# Replacements in a minibinder against an AraC family regulator

The target was an AraC family transcriptional regulator from Pseudomonas aeruginosa.

Target sequence: ALAQGPHLTLLRALFDELASAPAHAASLPMPRDARALKVAEALLAQPALDWSIEAWGREVGASGRTLARLFTEQTGLGFSRWRTQARLFEARRRLAEGRSVTEVAHALGYASDSAFIAMYRRVCGQSPGRALRGLE

Starting binder sequence: MRRRSSRRIARLIEQLFRLARRARPDPEGVLREFAEAMRRARRDPERRDRLLDNFYLIWRYLGGYRGESYREFREYMLRRVR

Backbone model:
């Protein structure tokens, strides 16, 4: 029942920034091309998928080179970086829903909690546990 | 280039996620605010597309997400702001 106040202030500020943001801003934009979008949506649905860009190309009817160009042009991130950032976004969402680090690491295809934590720290600059405490 | 803008966006997202963890915003309220932002961009299709492209993953985080694809989200929002 608290749809107003601090959330609204932050949302308004965020929307103003997003409307002006270039493609490679800190947010993770979705690609617009139908083939690249199909890949992006599949990765959000199954973040553990580890197909090569060439395998994705065969799935969606584009060369790996074409997909690479589409991701760079439309999101500002190469395919591999986009995938890593998407996995982190999904990790953050699942952790915020109360999933354990172990559950999230498994869902993202990491062999161990330690491997996931190492990746998370490398990309985000802090551990998932610290990030959760900071987001409280 | 635009490094300051990227840091500002990241800070706003972090602050929003922190508030959302303590108290999830009403999903309909979030969509109303997003629709208003889209209406302010009505005459600038590039700004409207940037809003849509950039907000979808944040929307997934805020807890209103019900499995809709980006295409479904985009179509819904475009209809909503007509």
């Amino acid at each position: 029942a608290l749809a107003q106040g601090p959330h609204l202030t932050l949302l308004r500020a965020l929307f103003d920034e997003l409307a002006s943001a270039p493609a490679h801003a800190a947010s993770l934009p979705m690609p617009r091309d139908a083939r690249a979008l199909k890949v992006a949506e599949a990765l959000l649905a199954q973040p553990a998928l580890d197909w090569s860009i060439e395998a994705w190309g065969r799935e969606v009817g584009a060369s790996g080179r074409t997909l690479a160009r589409l991701f760079t042009e439309q999101t500002g991130l190469g395919f591999s970086r986009w995938r890593t950032q998407a996995r982190l976004f999904e990790a953050r969402r699942r952790l915020a829903e109360g999933r354990s680090v172990t559950e999230v690491a498994h869902a993202l295809g990491y062999a161990s909690d330690s491997a996931f934590i190492a990746m998370y720290r490398r990309v985000c600059g802090q551990s998932p546990g610290r990030a959760l405490r900071g987001l409280e | 280039m635009r490094r300051r803008s990227s840091r500002r966006i990241a800070r706003l997202i972090e602050q929003l996620f922190r508030l959302a963890r303590r108290a999830r915003p009403d999903p309909e309220g979030v969509l109303r605010e997003f629709a208003e932002a889209m209406r302010r961009a009505r005459r600038d299709p590039e700004r409207r597309d940037r809003l849509l492209d950039n907000f979808y993953l944040i929307w997934r985080y805020l807890g209103g997400y019900r499995g809709e694809s980006y295409r479904e989200f985009r179509e819904y929002m475009l209809r909503r702001v007509r």

All structures and binding effects described here were predicted by computation, and none was measured.

## D49E/D53I

D49E/D53I came out far behind the starting sequence in the prediction. Binder Asp53 had formed a salt bridge with target Arg32 and a backbone hydrogen bond with target Met30. Ile53 only rested against Met30, and binder Glu49 found no steady partner. The binder's Glu46 also lost its bridge to Arg32, so leaving that positive charge unpaired probably contributed.

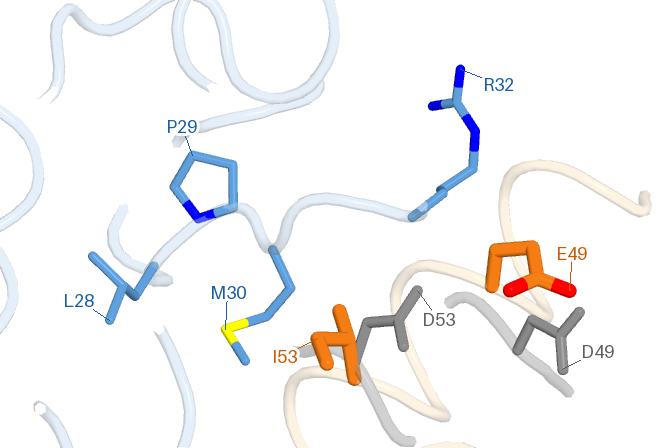
D53I and D49E near target Met30 and Arg32, with old side chains in gray, new ones in orange and target residues in blue. These views use one predicted model apiece and draw its polar contacts as dashes; the discussion ignores those that don't recur across predictions.

## E14Q/P25L

Predicted binding was weaker with E14Q/P25L. Binder Gln14 only grazed target Leu135, where glutamate had made no lasting contact, and binder Leu25 met target His7 as proline had. The first helix lost contacts with target Pro6, Leu14 and Arg92 but gained one with Leu10. Neither replacement was clearly responsible.

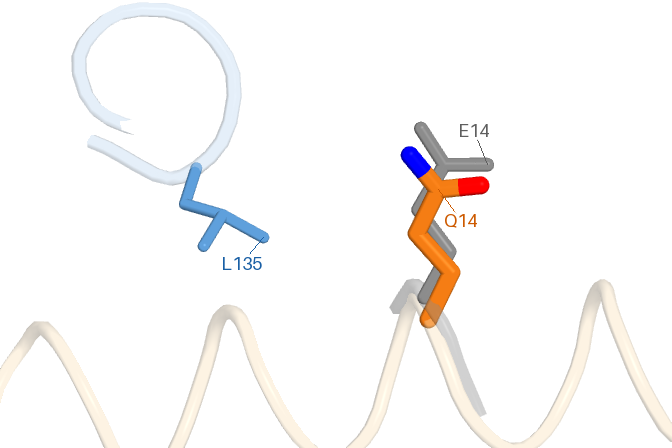
E14Q beside target Leu135.

## R22K/D26Q/L57V

R22K/D26Q/L57V left predicted binding about the same, and the parent sequence was retained. Binder Val57 reached the same hydrophobic patch as leucine: target Leu28, Met30, Leu44 and Phe89. A smaller aliphatic side chain apparently sufficed there. The binder's Lys22 stayed out of contact, while its Gln26 merely brushed the target's amino terminus.

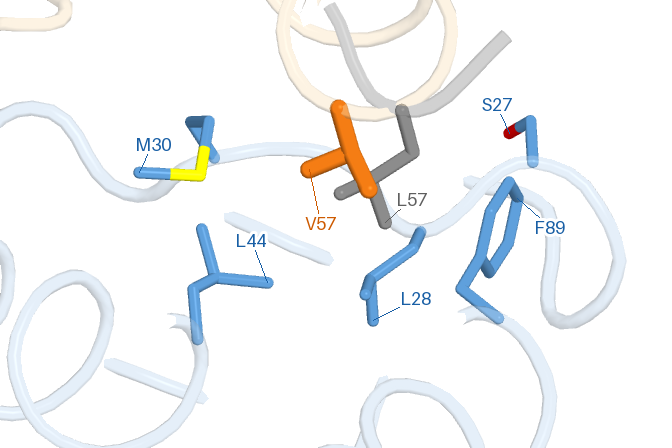
L57V among target Leu28, Met30, Leu44 and Phe89.

## L12F/R21M

With L12F/R21M, the design fell far behind in the prediction. Binder Leu12 had sat against target Ala13 and Leu14, whereas the larger phenylalanine lay across Leu10, Leu14 and Glu17. Binder residue 21 moved from target Leu135 to Ala96. The ring may have fitted poorly between the helices, although its effect could not be separated from that of the methionine.

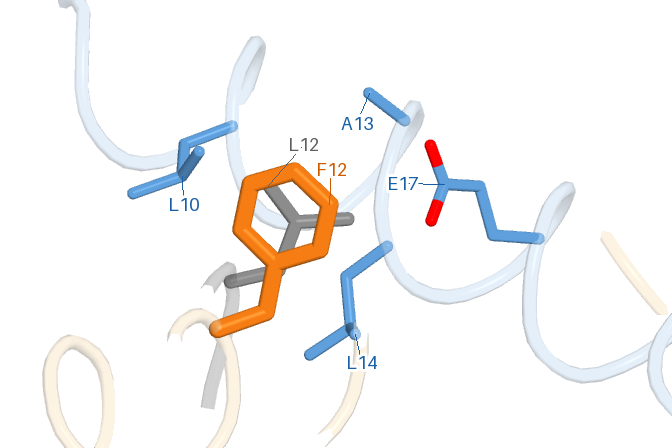
L12F with target Leu10, Ala13, Leu14 and Glu17.

## E46Q/Y70E

E46Q/Y70E came out roughly level in the prediction and was not kept. Binder Gln46 gave up the salt bridge to target Arg32. Binder Glu70 still touched target Met30 but lost the tyrosine's contact with Leu37 and its backbone hydrogen bond to Glu41. The binder shifted, bringing its Glu14 against target Ala96 and Leu135, which may have offset the losses.

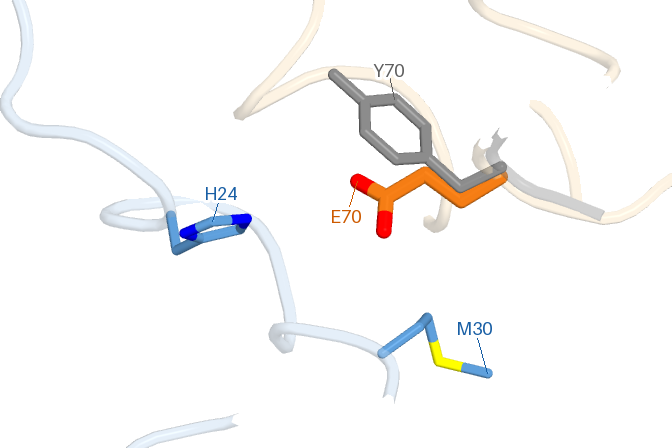
Y70E near target His24 and Met30, with the old binder laid onto the new pose.

## S6Y/R22K/A23L

S6Y/R22K/A23L weakened predicted binding. Binder Ser6 had lightly touched target His24 and Ala26, while tyrosine skimmed Leu88 and Val123 instead. Binder Leu23 leaned on target Ala1, Leu2 and His7 without alanine's backbone hydrogen bond to His7, and binder Lys22 made no steady contact. The first helix also lost contacts with target Leu14, Leu18 and Arg92, suggesting that the added bulk disturbed its seating.

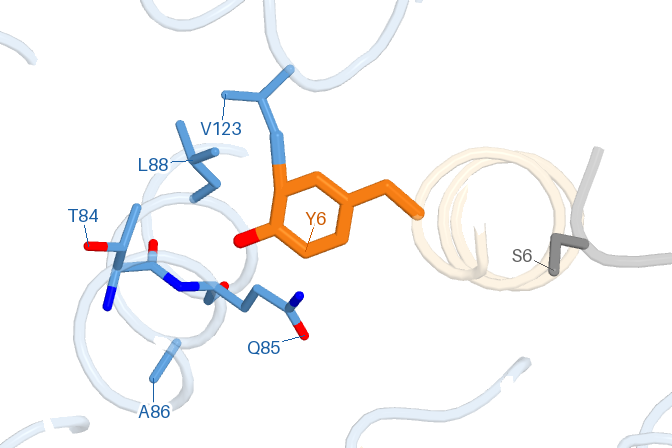
S6Y near target Leu88 and Val123, with the old binder laid onto the new pose.

## L16F/L19A/D49I

The prediction put L16F/L19A/D49I behind the parent sequence. Binder Phe16 kept target Leu11 but exchanged Leu10 for His7. Binder Ala19 retained only His7, no longer reaching target Pro6 or Leu10. Both positions had thus released Leu10, a plausible cost in hydrophobic burial. Binder Ile49 remained at the fringe of target Arg32, with no charge to complement it.

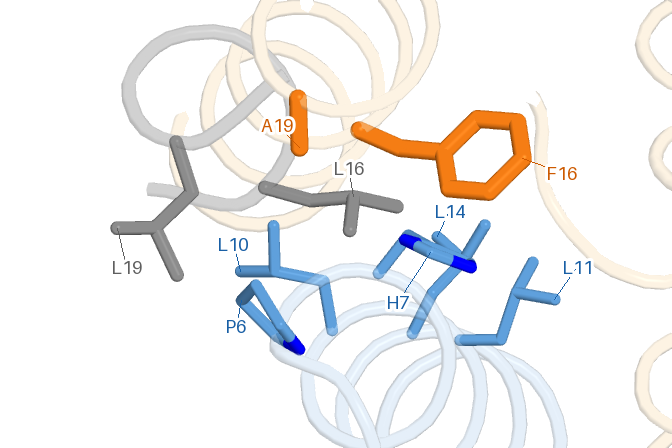
L16F and L19A along target Pro6, His7, Leu10 and Leu11.

## R22K/D26Q/L51R

For R22K/D26Q/L51R, predicted binding was weaker. Binder Leu51 had covered target Phe15 and Ala19, but arginine kept only Ala19, and binder Ala37 also left Phe15. The other two replacements had appeared alongside L57V without a net penalty. That pointed to L51R, probably because a charged side chain suited this nonpolar surface poorly.

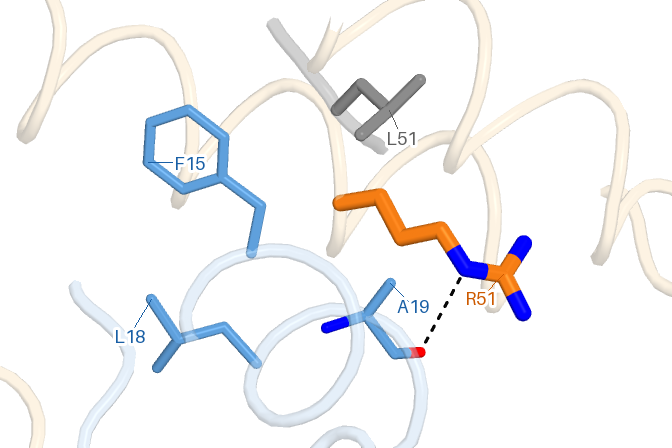
L51R beside target Phe15, Leu18 and Ala19.

## L16F/R60I/S69A

L16F/R60I/S69A finished far behind in the prediction, with no reliable placement on the target. In the parent sequence, binder Leu16 had contacted target Leu10 and Leu11, while binder Arg60 lay against target Leu44 and paired with Glu90. Isoleucine could not supply that charge. Binder Ser69 had only grazed target Glu41, making the other two replacements likelier causes.

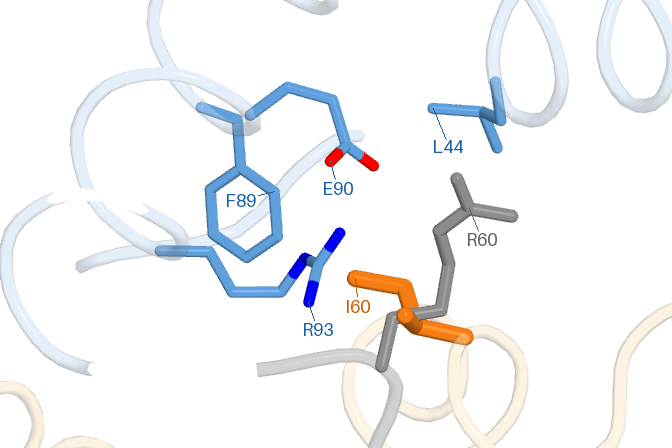
R60I near target Leu44, Phe89, Glu90 and Arg93.

## E14M/Q15L

E14M/Q15L came out ahead in the prediction and became the parent sequence. Binder Glu14 had lacked a steady partner, whereas methionine settled against target Arg92, Ala96 and Leu135. Binder Leu15 kept glutamine's contact with target Leu10 and added Leu135. Two nonpolar side chains now covered a largely hydrophobic surface, which probably explained the gain. The improvement came even though binder Arg60 lost its salt bridge to target Glu90.

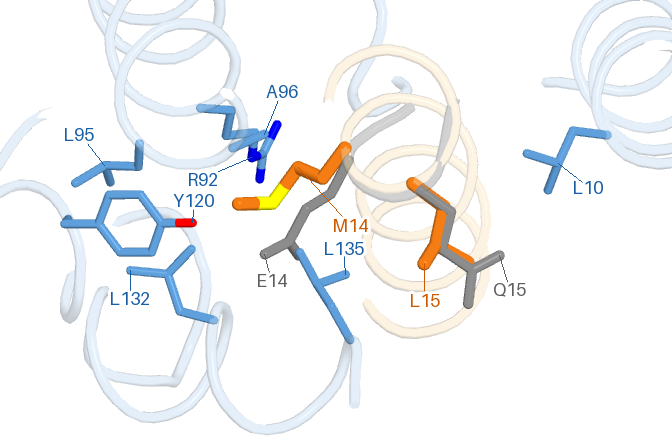
E14M and Q15L near target Leu10, Arg92, Ala96 and Leu135, with the old binder laid onto the new pose.

## R18A/R60Q/Y70W

Predicted binding was much weaker with R18A/R60Q/Y70W, and no dependable complex emerged. Binder Arg18 had rested on target Leu135, binder Arg60 on target Leu44, and binder Tyr70 on target Met30 and Leu37. Shortening both arginines may have removed useful packing from their long stems, but the bulkier tryptophan could also have interfered.

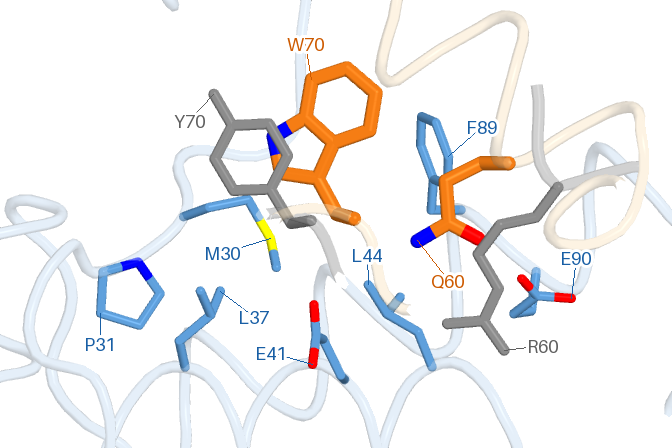
Y70W and R60Q near target Met30, Leu37, Glu41 and Leu44.

## R21V/P25L/F55L

R21V/P25L/F55L also landed far behind in the prediction, without a trustworthy binding arrangement. Binder Phe55 had contacted target Phe15 and Leu18, and binder Pro25 had met target His7. Binder Arg21 had scarcely reached target Glu97. Losing the aromatic ring or the proline's restraint on the loop could have mattered, but this design did not distinguish them.

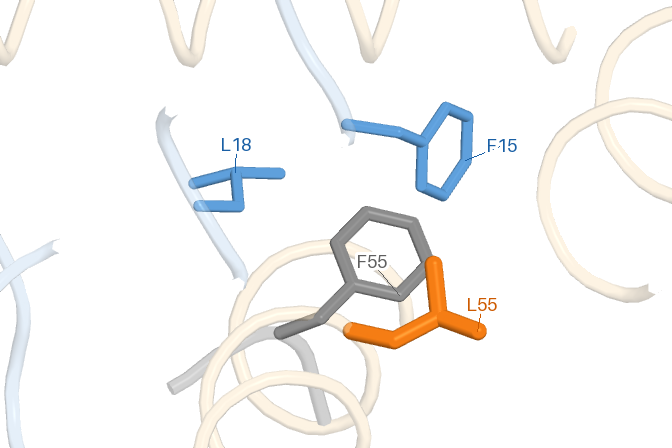
F55L beside target Phe15 and Leu18.

## P25I/F55H/R60Y

P25I/F55H/R60Y made predicted binding much weaker. Binder Ile25 preserved contact with target His7, although binder Ala23 lost its backbone hydrogen bond there. The smaller, more polar binder His55 kept target Phe15 but lost Leu18, and binder Tyr60 failed to hold target Leu44. Reduced coverage of those two leucines was a plausible cause.

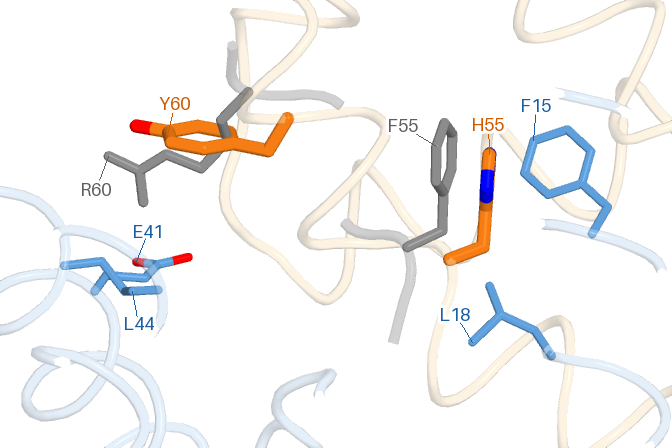
F55H and R60Y with target Phe15, Leu18, Glu41 and Leu44.

## F17K/R18N/L57F

The design carrying F17K/R18N/L57F trailed far behind in the prediction and could not be placed with confidence. Binder Phe17 and Leu57 had both contacted target Phe89, while binder Arg18 had touched target Leu135. Lysine may have brought an unwelcome positive charge near target Arg93, and phenylalanine may have crowded the patch formed by target Leu28, Leu44 and Phe89.

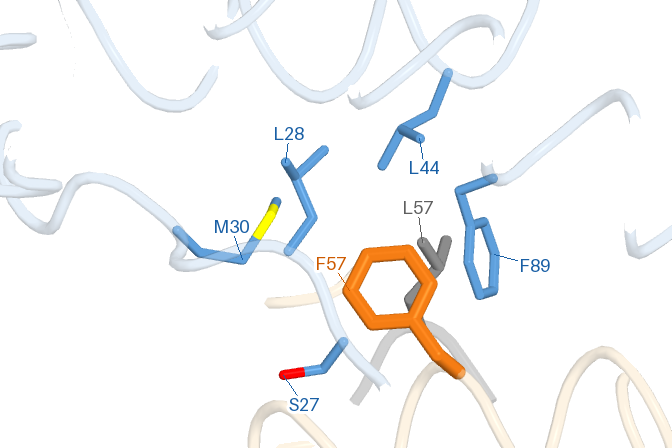
L57F among target Leu28, Met30, Leu44 and Phe89.

## F17Y/R24H/R50N

F17Y/R24H/R50N came out behind in the prediction. Binder Tyr17 kept target Arg93 but lost Phe89. Binder Arg50 had hydrogen-bonded to the backbone of target Ala19 and Ala21, whereas the shorter asparagine reached only Ala19. Binder His24 remained peripheral, and its loop neighbors lost their hold on target His7. Several small losses may have added up.

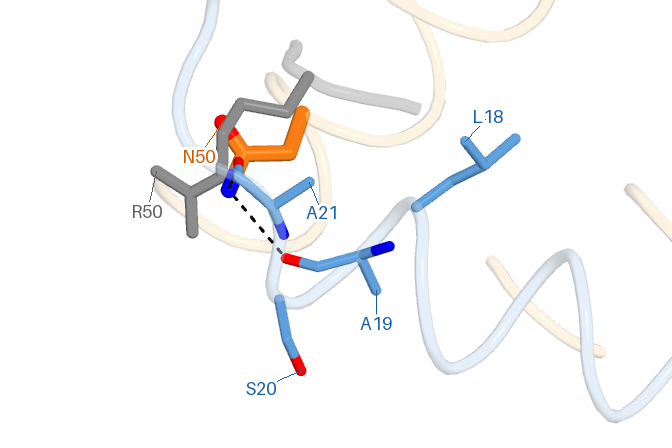
R50N beside target Leu18, Ala19, Ser20 and Ala21.

## L19V/P25V

Predicted binding hardly changed with L19V/P25V, so the parent sequence stayed. Binder Val19 kept target His7 but traded Pro6 for Leu2, and binder Val25 moved from His7 to Leu2. The binder's Leu16 and Val30 likewise exchanged target Leu11 for Leu2. These new contacts with the target's amino terminus seemed to balance those lost.

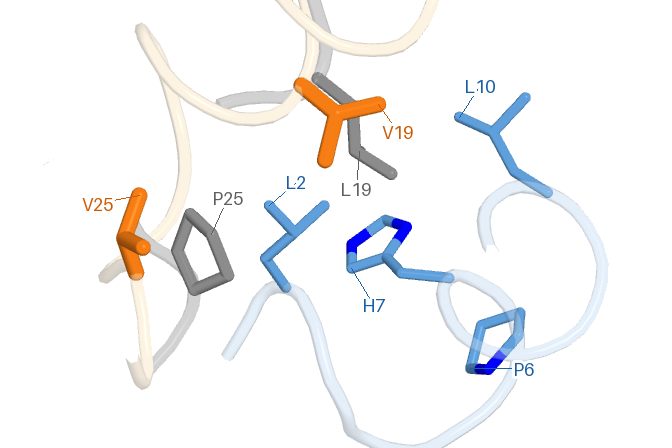
L19V and P25V near target Leu2, Pro6, His7 and Leu10.

## L16I/A23N/V30S

L16I/A23N/V30S strengthened predicted binding and was carried forward. Binder Ile16 retained target Leu10 and Leu11 and added Leu14, suggesting that its branching suited this row of leucines. Binder Ser30 exchanged valine's contact with target Leu11 for a hydrogen bond to His7, while binder Asn23 lacked alanine's backbone bond to His7. Binder Asp49 also gained a salt bridge with target Arg32. No single replacement could be credited.

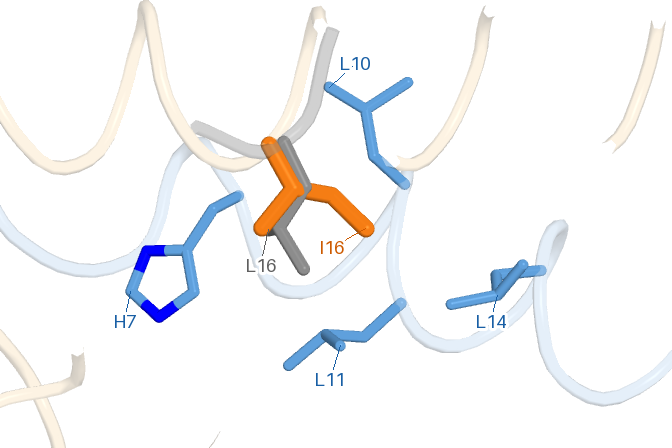
L16I against target His7, Leu10, Leu11 and Leu14.

## I16V/L57Y/Y70R

Against the new parent sequence, I16V/L57Y/Y70R gave weaker predicted binding. The shorter binder Val16 no longer reached target Leu14, and binder Tyr57 lost target Leu28. Binder Arg70 only skimmed target Met30 and Glu41, giving up Leu37 and the backbone hydrogen bond to Glu41. Each position had shed hydrophobic contact, so all three may have contributed.

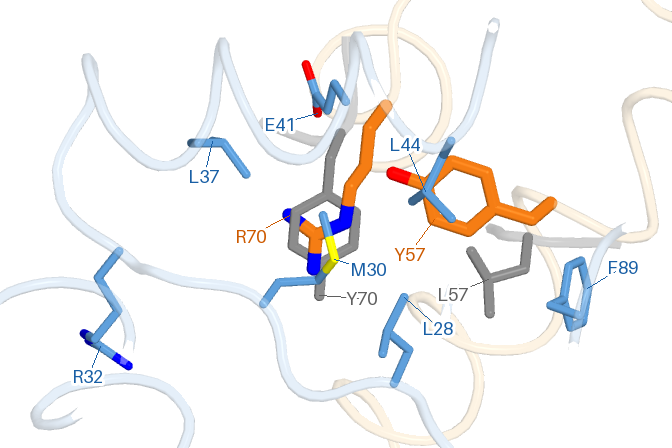
L57Y and Y70R near target Leu28, Met30, Leu37, Glu41 and Leu44.

## G29A/M38L/R71L

G29A/M38L/R71L moved ahead in the prediction and was kept. Binder Leu71 nestled against target Leu37, which arginine had only grazed in the parent sequence. Binder Ala29 remained marginal to target Leu8, and binder Leu38 had no steady target contact. Any benefit from these two was probably indirect, as alanine favors a helix more than glycine does. Binder Asn23 and Pro25 engaged target His7, while binder Ser30 lost its hydrogen bond there.

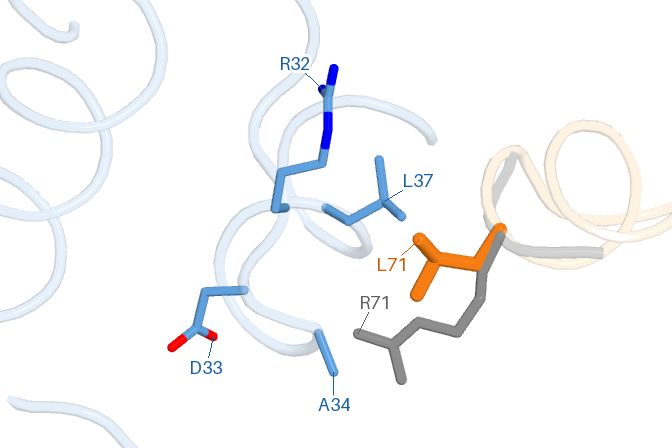
R71L near target Arg32, Ala34 and Leu37.

## What this target wants from a binder

The best design combined E14M/Q15L, L16I/A23N/V30S and G29A/M38L/R71L, and its predicted binding was much stronger than that of the starting sequence.

Final binder sequence: MRRRSSRRIARLIMLIFRLARRNRPDPEASLREFAEALRRARRDPERRDRLLDNFYLIWRYLGGYRGESYLEFREYMLRRVR

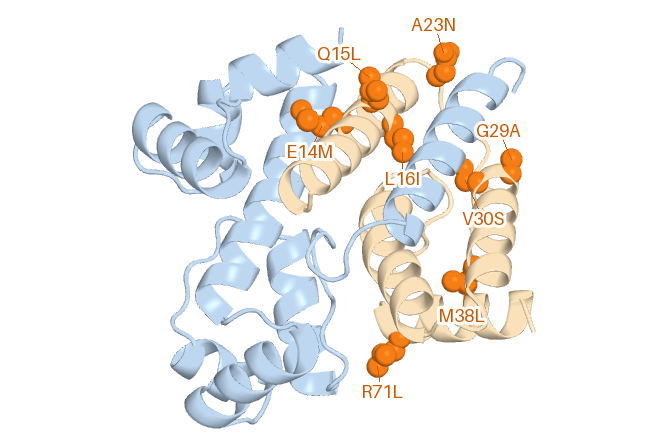
The whole final complex, with the target in pale blue, the binder in pale orange and side chains that differ from the start as orange spheres.

The predictions favored well-fitted nonpolar side chains along the binder's first helix. Met14 and Leu15 covered the surface around target Leu135, binder Leu12 and Ile16 met target Leu14, and binder Phe17 lay against target Phe89 and Arg93.

On the third helix, they favored hydrophobic Leu51 and Phe55 against target Phe15, and leucine or valine at binder position 57 against target Leu28, Leu44 and Phe89. On the fourth helix, binder Tyr70 and Leu71 covered target Leu37.

Charge appeared useful in particular places, with binder Asp49 and Asp53 facing target Arg32, and binder Arg60 lying by target Leu44 and Glu90. Every design that replaced Arg60 fell far behind in the prediction, although its salt bridge came and went among the parent sequences.

The predictions argued against aromatic rings at binder positions 12, 16 and 57, positive charge at 17 and 51, and removal of Phe55 or Asp53. Because replacements were always made in groups, these preferences remained inferences about the individual positions.